A nanobody against a Rokubacteria luciferase domain-containing protein

The target is a luciferase domain-containing protein from unclassified Candidatus Rokubacteria, or possibly one domain of it: MAARLNEALGGWSGVRITPMFGRWGYFVGETLFACFPLKEKERDLWIRLSTDDQARALRGGRIRPHRRFARRGWVELDVEAPEDVSRALAWLRRAHALASRTARIDEHKEA

The starting nanobody, numbered sequentially rather than by an antibody scheme: EVQLVESGGGLVQAGGSLRLSCVASGITISDHYLAWYRQPPGNERDWVATIHLSSTQYADSVKGRFTVSRDNAKNTLYLQMNSLEPEDTATYYCWDYMYPIWGQGTLVTVSS

Structure prediction before any mutation:
Amino acid sequence: MAARLNEALGGWSGVRITPMFGRWGYFVGETLFACFPLKEKERDLWIRLSTDDQARALRGGRIRPHRRFARRGWVELDVEAPEDVSRALAWLRRAHALASRTARIDEHKEA
Amino acid sequence: EVQLVESGGGLVQAGGSLRLSCVASGITISDHYLAWYRQPPGNERDWVATIHLSSTQYADSVKGRFTVSRDNAKNTLYLQMNSLEPEDTATYYCWDYMYPIWGQGTLVTVSS
């Protein structure tokens, strides 16, 4: 499943994909918007969403609050089959848009 | 309110050592994904090192010279920098990936 996610996200504007302690990290600039396990047994995709998107995602019943960082917009969902990748892409698009806005803000602070 | 505050920067001669600190307030950082980044004058921000729990990763340019660590009792992230080179001159930032939040930075100048 990781290979499918990497292939799908690799073409997205400004996305950098880097290993991070047993997970693929998905970044725009230095802003992490998702991560997915490298290990076969772990299938929990972490996605950072806005407050509104998080509330909507959580109502569907397939997505759960992140075990530690839910208050910062993070959610978890299991990606076990190609269909799960397709379902995750809609939320990943939202996370990518949020991260792109955050990265733009960080660039202005650096300037 | 949550803050990351770096300190320990300054002027040091090539071959010298320096320890940077990043004190966190408003959050407990013991299990967070934390990093040091640096921005050389006139250049983009570059990754230096990352720590999560007991695991660390380093940029190739600093391996063997820099050590990232965390003191959970002081809620503080450290960067020990040894064998400093003029190319290490930069503003050093701490970063919490999951929050997310940057520190304000501390300037390190390495003179030849």

All structures and binding outcomes described here are computed, and none is measured.

Round 1 makes the replacement Pro100→Tyr in CDR3, the nanobody's third binding loop, and computed binding goes down sharply. Tyrosine rests against target Arg48 as proline does, but the binder shifts on the target, which suggests that the larger ring is hard to accommodate. The starting design remains the template, the best design so far and the basis for the next round.

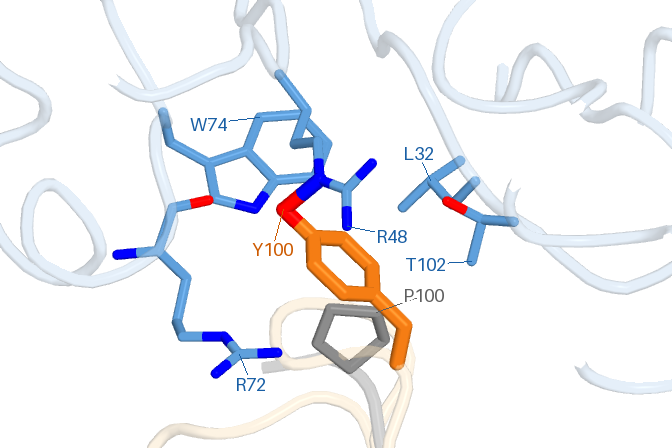
Pro100→Tyr near target Leu32, Arg48, Arg72 and Trp74, with the old side chain gray, the new one orange and target residues blue. The close-ups each come from a single predicted structure, whose polar contacts are dashed; a bond that most other predictions lack is treated as absent in the text.

Round 2 tries Gln57→Lys in CDR2, which is predicted to be neutral. Both side chains lie against target Phe21, so a long, flexible chain seems to serve with or without a charge. The template keeps Gln57.

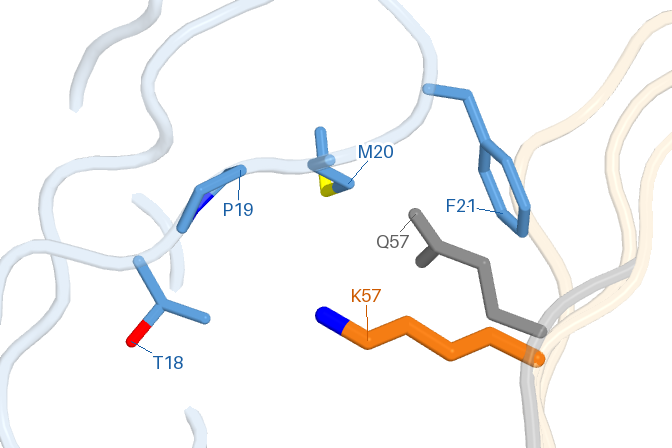
Gln57→Lys beside target Thr18, Pro19, Met20 and Phe21.

With Tyr33→Ser in CDR1, the round 3 design is predicted to bind worse. Tyrosine covers a hydrophobic patch formed by target Met20, Phe21 and Trp46. With serine the binder docks differently, and position 33 only grazes target Arg64. A small polar side chain probably cannot anchor the loop on that patch, and Tyr33 stays.

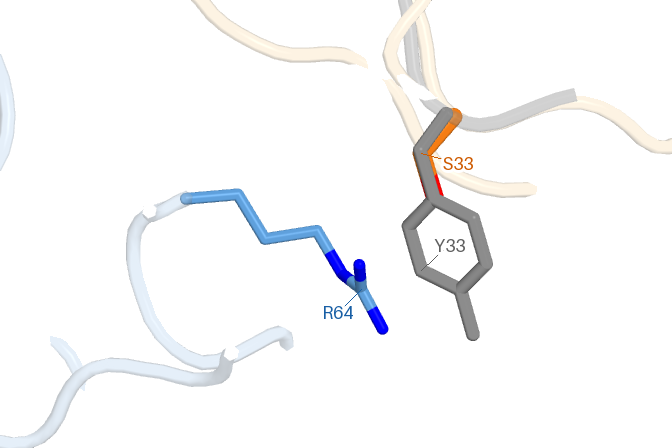
Tyr33→Ser near target Arg64, with the old binder laid onto the new pose.

Round 4 introduces Tyr99→Trp in CDR3, and predicted binding is improved. The residue keeps its backbone hydrogen bond and its packing with target Arg72, and now also reaches target Arg71. Arginine side chains lie well against aromatic faces, so the broader indole ring plausibly suits this pair. This design becomes the template.

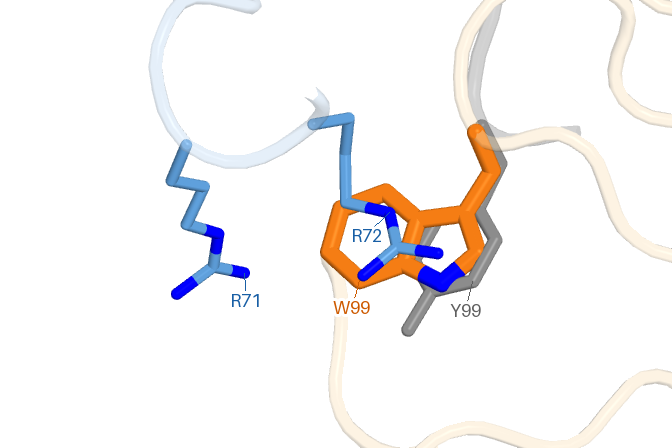
Tyr99→Trp beside target Arg71 and Arg72.

In round 5, Thr50→Gly in CDR2 is predicted to be beneficial. Threonine presses on target Phe21, whereas glycine hardly reaches it. Binder Trp95 also loses its hydrogen bond to the backbone of target Glu30, and binder Tyr97 its contact with target Leu32. These losses do not explain the gain, though glycine may leave Phe21 more room. Gly50 joins the template.

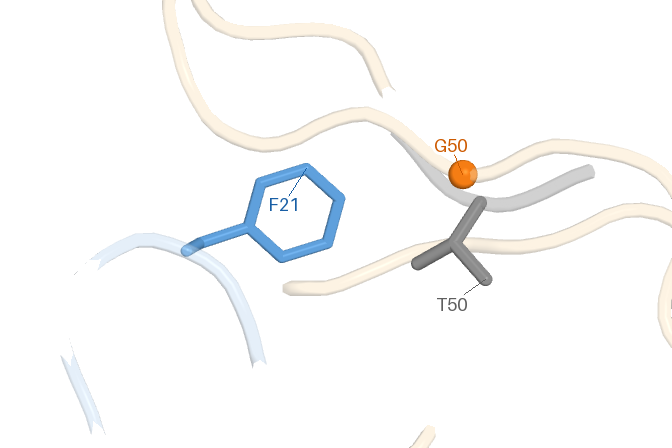
Thr50→Gly next to target Phe21.

Round 6 combines His32→Asn in CDR1, Ser55→Gly and Gln57→Ile in CDR2, and Trp99→Phe. Predicted binding is greatly reduced. Position 32 trades packing on target Phe69 for a hydrogen bond to target Arg68. Gly55 nearly lets go of target Phe21, while Ile57 holds on, and Phe99 falls short of target Arg71. Lost packing may be the cause, but no single replacement can be blamed, and none is kept.

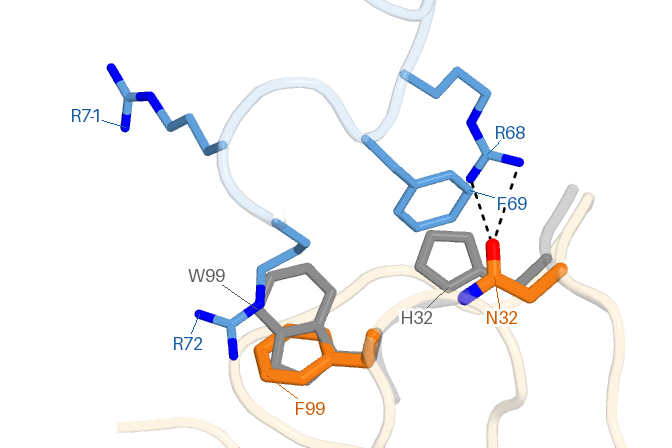
Trp99→Phe and His32→Asn with target Arg68, Phe69, Arg71 and Arg72.

Round 7 joins Tyr33→Glu to Ile51→Phe, His52→Tyr and Thr56→Arg in CDR2, giving a design far less likely to bind, by the model. It has no reliable placement on the target, so its contacts cannot be read. In the template, Tyr33 and His52 both lean on target Phe21, which Ile51 and Thr56 only brush. A charge facing the hydrophobic patch is one possible cause. The template stands.

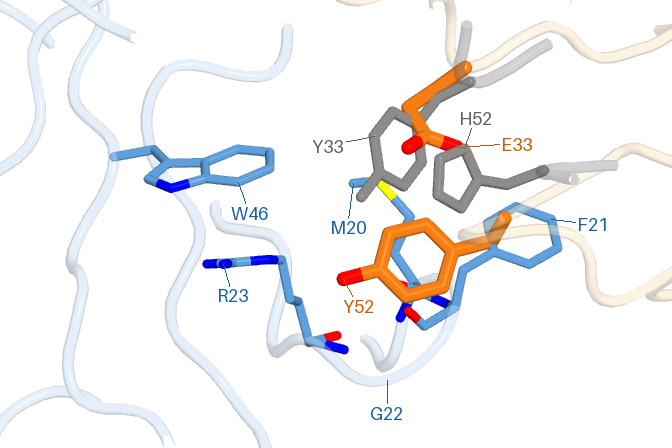
His52→Tyr and Tyr33→Glu laid onto the template's pose, near target Met20, Phe21, Arg23 and Trp46.

Round 8 tests Tyr33→Ile, and computed binding goes down. Isoleucine retains target Phe21 but loses Met20 and Trp46. Hydrophobic character alone appears insufficient without the reach of a ring, and tyrosine is retained.

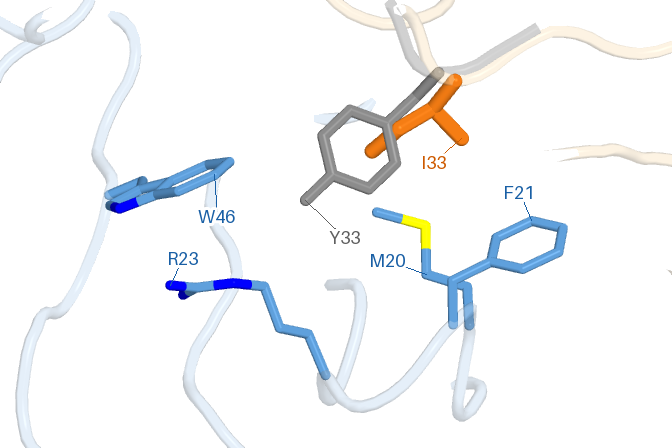
Tyr33→Ile with target Met20, Phe21, Arg23 and Trp46.

Ser30→Glu in CDR1, the replacement of round 9, leaves predicted binding unchanged. Neither residue makes a lasting contact with the target. The salt bridge from binder Arg45 to target Glu110 disappears without evident cost. The template keeps serine.

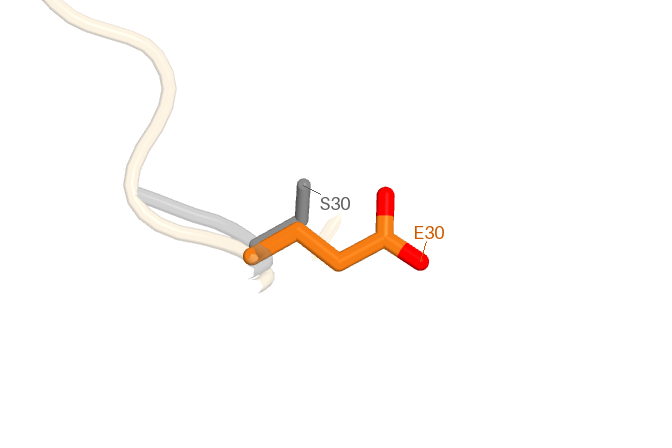
Ser30→Glu, with no target residue near enough to draw.

Round 10 brings together Ser30→Glu, Tyr33→Trp, Ser55→Asn and Pro100→Gly, and the design is predicted to bind better. Trp33 keeps target Met20 and Phe21, gives up Trp46, and adds Arg23, Leu32 and Cys35. Binder Glu30 has no stable partner, Asn55 meets target Phe21 as serine does, and Gly100 leaves target Arg48 and just skims Arg72. Elsewhere, binder Asp31 gains contact with target Phe69, and binder Trp95 again packs against target Glu30 and hydrogen bonds to its backbone. The wider coverage by Trp33 is an attractive explanation, but this round does not isolate it. All four replacements enter the template.

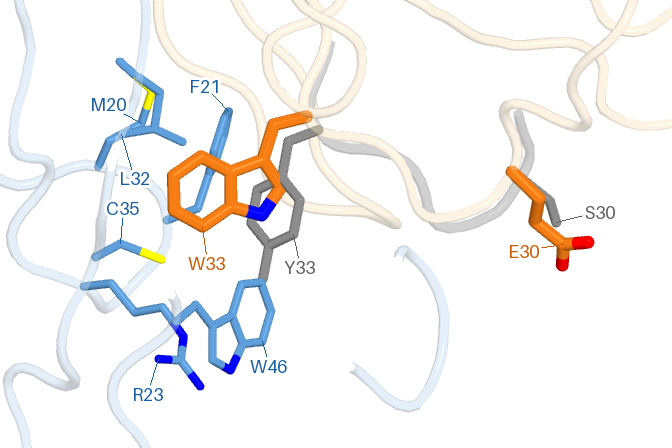
Tyr33→Trp and Ser30→Glu, with target Met20, Phe21, Arg23, Leu32, Cys35 and Trp46.

In round 11, Ile101→Tyr in CDR3 is predicted to be deleterious and is dropped. Either residue makes only glancing contact with target Arg72. Binder Asp31 loses target Phe69, but the local contacts offer no clear explanation.

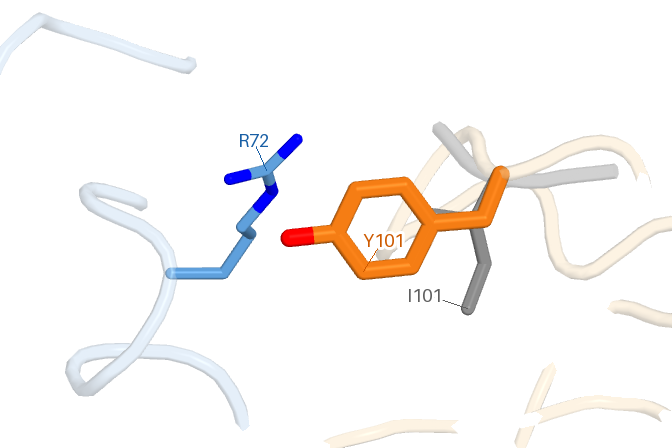
Ile101→Tyr near target Arg72.

Round 12 applies Thr28→Lys in CDR1 with Gly50→Leu, Asn55→Asp and Trp99→His. The result is much less likely to bind, by the model, and no dependable docking emerges. Lys28 could repel nearby target Arg68, Leu50 could crowd target Phe21, Asp55 puts a charge beside that ring, and His99 offers less surface to target Arg71 and Arg72. These possibilities cannot be separated, and the template is kept.

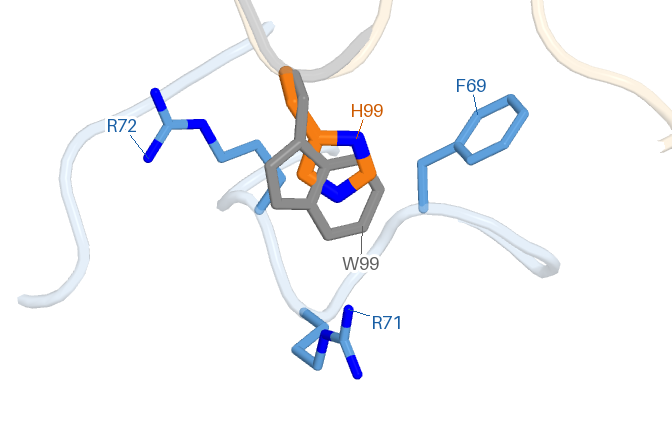
Trp99→His laid onto the template's pose, beside target Phe69, Arg71 and Arg72.

Round 13 makes Trp33→Tyr, His52→Tyr, Gln57→Leu and Trp99→Tyr, and computed binding goes down steeply. Position 33 returns to its smaller footprint on target Met20, Phe21 and Trp46, and position 99 exchanges target Arg71 for Phe69. Tyr52 and Leu57 both keep target Phe21, and Tyr52 adds a hydrogen bond to target Arg68. Removing the tryptophans probably contributes, as round 4 suggests for position 99. Nothing is carried forward.

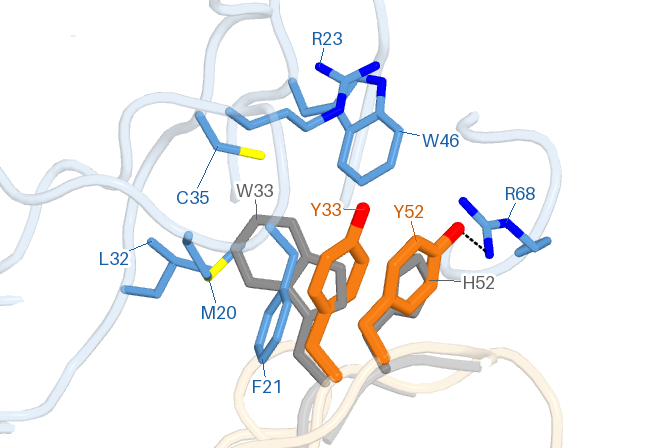
Trp33→Tyr and His52→Tyr with target Met20, Phe21, Arg23, Leu32, Cys35, Trp46 and Arg68.

With Trp99→Leu alone, the round 14 design is predicted to bind far worse. Leucine keeps target Arg72 and adds contact with Phe69 and a backbone hydrogen bond to Arg48. However, target Arg71 loses both its packing with position 99 and a hydrogen bond to the backbone of binder Gly26. Binder Asp31 and Tyr97 also part from target Phe69 and Leu32, respectively. The indole may hold Arg71 in place for CDR1, and Trp99 stays.

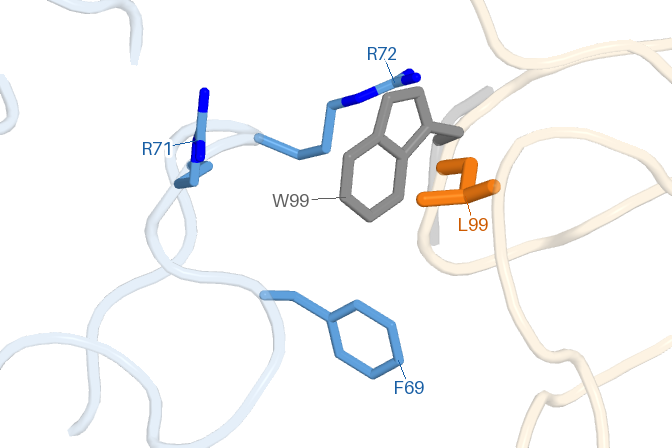
Trp99→Leu beside target Phe69, Arg71 and Arg72.

Round 15 tries Ile27→Gln and Trp33→Glu in CDR1 with Tyr97→Val and Trp99→Gln in CDR3, a set predicted to be strongly deleterious. Of the tryptophan's target partners Glu33 keeps only Phe21, and it forms a salt bridge with target Arg68 while binder Asp31 loses its own. Val97 misses target Phe27, Gln99 misses target Arg71, and position 27 remains marginal. Removing three aromatic side chains likely costs more than a relocated salt bridge can repay. The set is discarded.

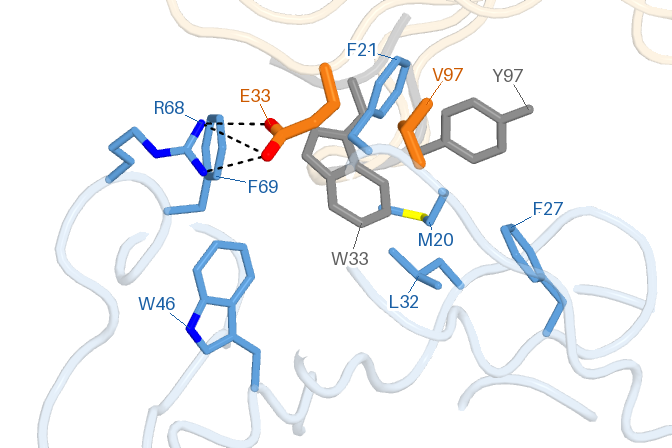
Trp33→Glu and Tyr97→Val with target Met20, Phe21, Phe27, Leu32 and Arg68.

In round 16 the replacements are Gly26→Ala, Asp31→His, Asn55→His and Tyr97→Glu, and predicted binding is severely reduced. The model finds no trustworthy arrangement, so any reason must come from the template's contacts. His31 removes the charge that pairs with target Arg68, and Glu97 would point an acid at target Met20, Phe27 and Leu32. Ala26 and His55 might also disturb contacts with target Arg71 and Phe21. The template does not change.

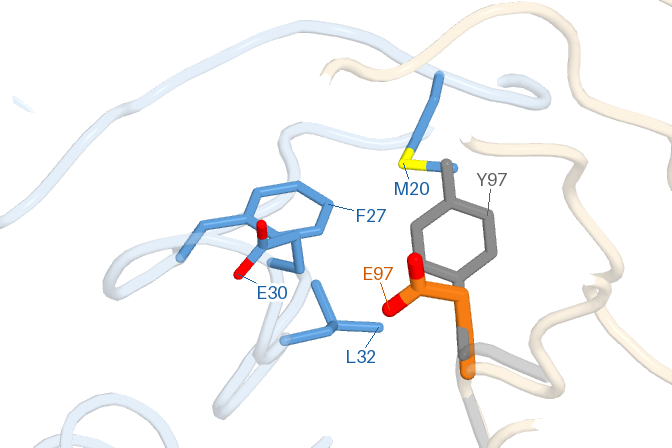
Tyr97→Glu with target Met20, Phe27, Glu30 and Leu32.

Round 17 tests Tyr97→Leu, and computed binding goes down by a wide margin. Leucine touches the same target residues, Met20, Phe27 and Leu32, so the partners alone do not explain the drop. Binder Trp33 moves from target Arg23 and Leu32 toward Trp46 and Phe69, and binder Asp31 loses Phe69. The tyrosine ring may fill the site better and help position Trp33. Tyr97 remains.

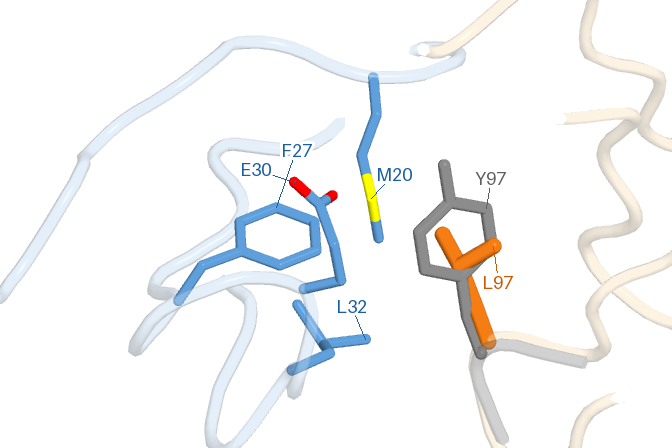
Tyr97→Leu with target Met20, Phe27, Glu30 and Leu32.

In round 18, Asp31→Glu is predicted to be neutral. The longer acid keeps the packing and salt bridge with target Arg68 but loses Phe69, suggesting that the charge pairing matters more. The template keeps Asp31.

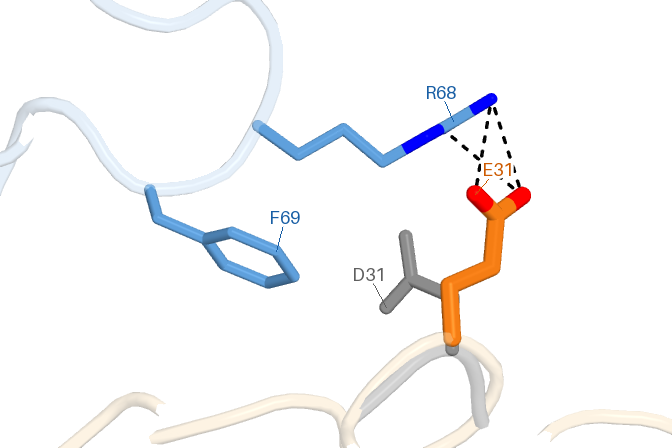
Asp31→Glu beside target Arg68 and Phe69.

The best design overall is the round 10 template, predicted to bind far better than the start and modelled with a confident interface. It carries Ser30→Glu, Tyr33→Trp, Thr50→Gly, Ser55→Asn, Tyr99→Trp and Pro100→Gly.

Its sequence: EVQLVESGGGLVQAGGSLRLSCVASGITIEDHWLAWYRQPPGNERDWVAGIHLSNTQYADSVKGRFTVSRDNAKNTLYLQMNSLEPEDTATYYCWDYMWGIWGQGTLVTVSS

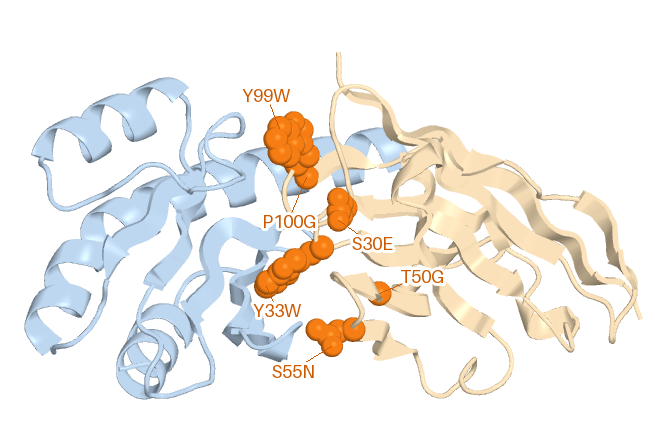
The whole final complex, with the target pale blue, the binder pale orange and side chains that differ from the start as orange spheres.

Against this target, the predictions favor large aromatic side chains at three binder positions: Trp33 on the patch around target Met20 and Phe21, Tyr97 against target Met20, Phe27 and Leu32, and Trp99 along target Arg71 and Arg72. Single replacements support Tyr97, Trp99 and a ring at 33, while the preference for tryptophan there rests on combined changes. The predictions also favor glycine over threonine at 50, and accept either acid at 31 opposite target Arg68 and either glutamine or lysine at 57.

Binder Met98 on target Trp46, Phe69 and Trp74, and binder Tyr37, Trp95 and Trp102 around target Glu30, also form part of the modelled interface, though no round varies them. The changes to avoid, by the model, are small or aliphatic side chains in place of the three aromatics, tyrosine at 100 or 101, and, less certainly, acids aimed at the hydrophobic patch.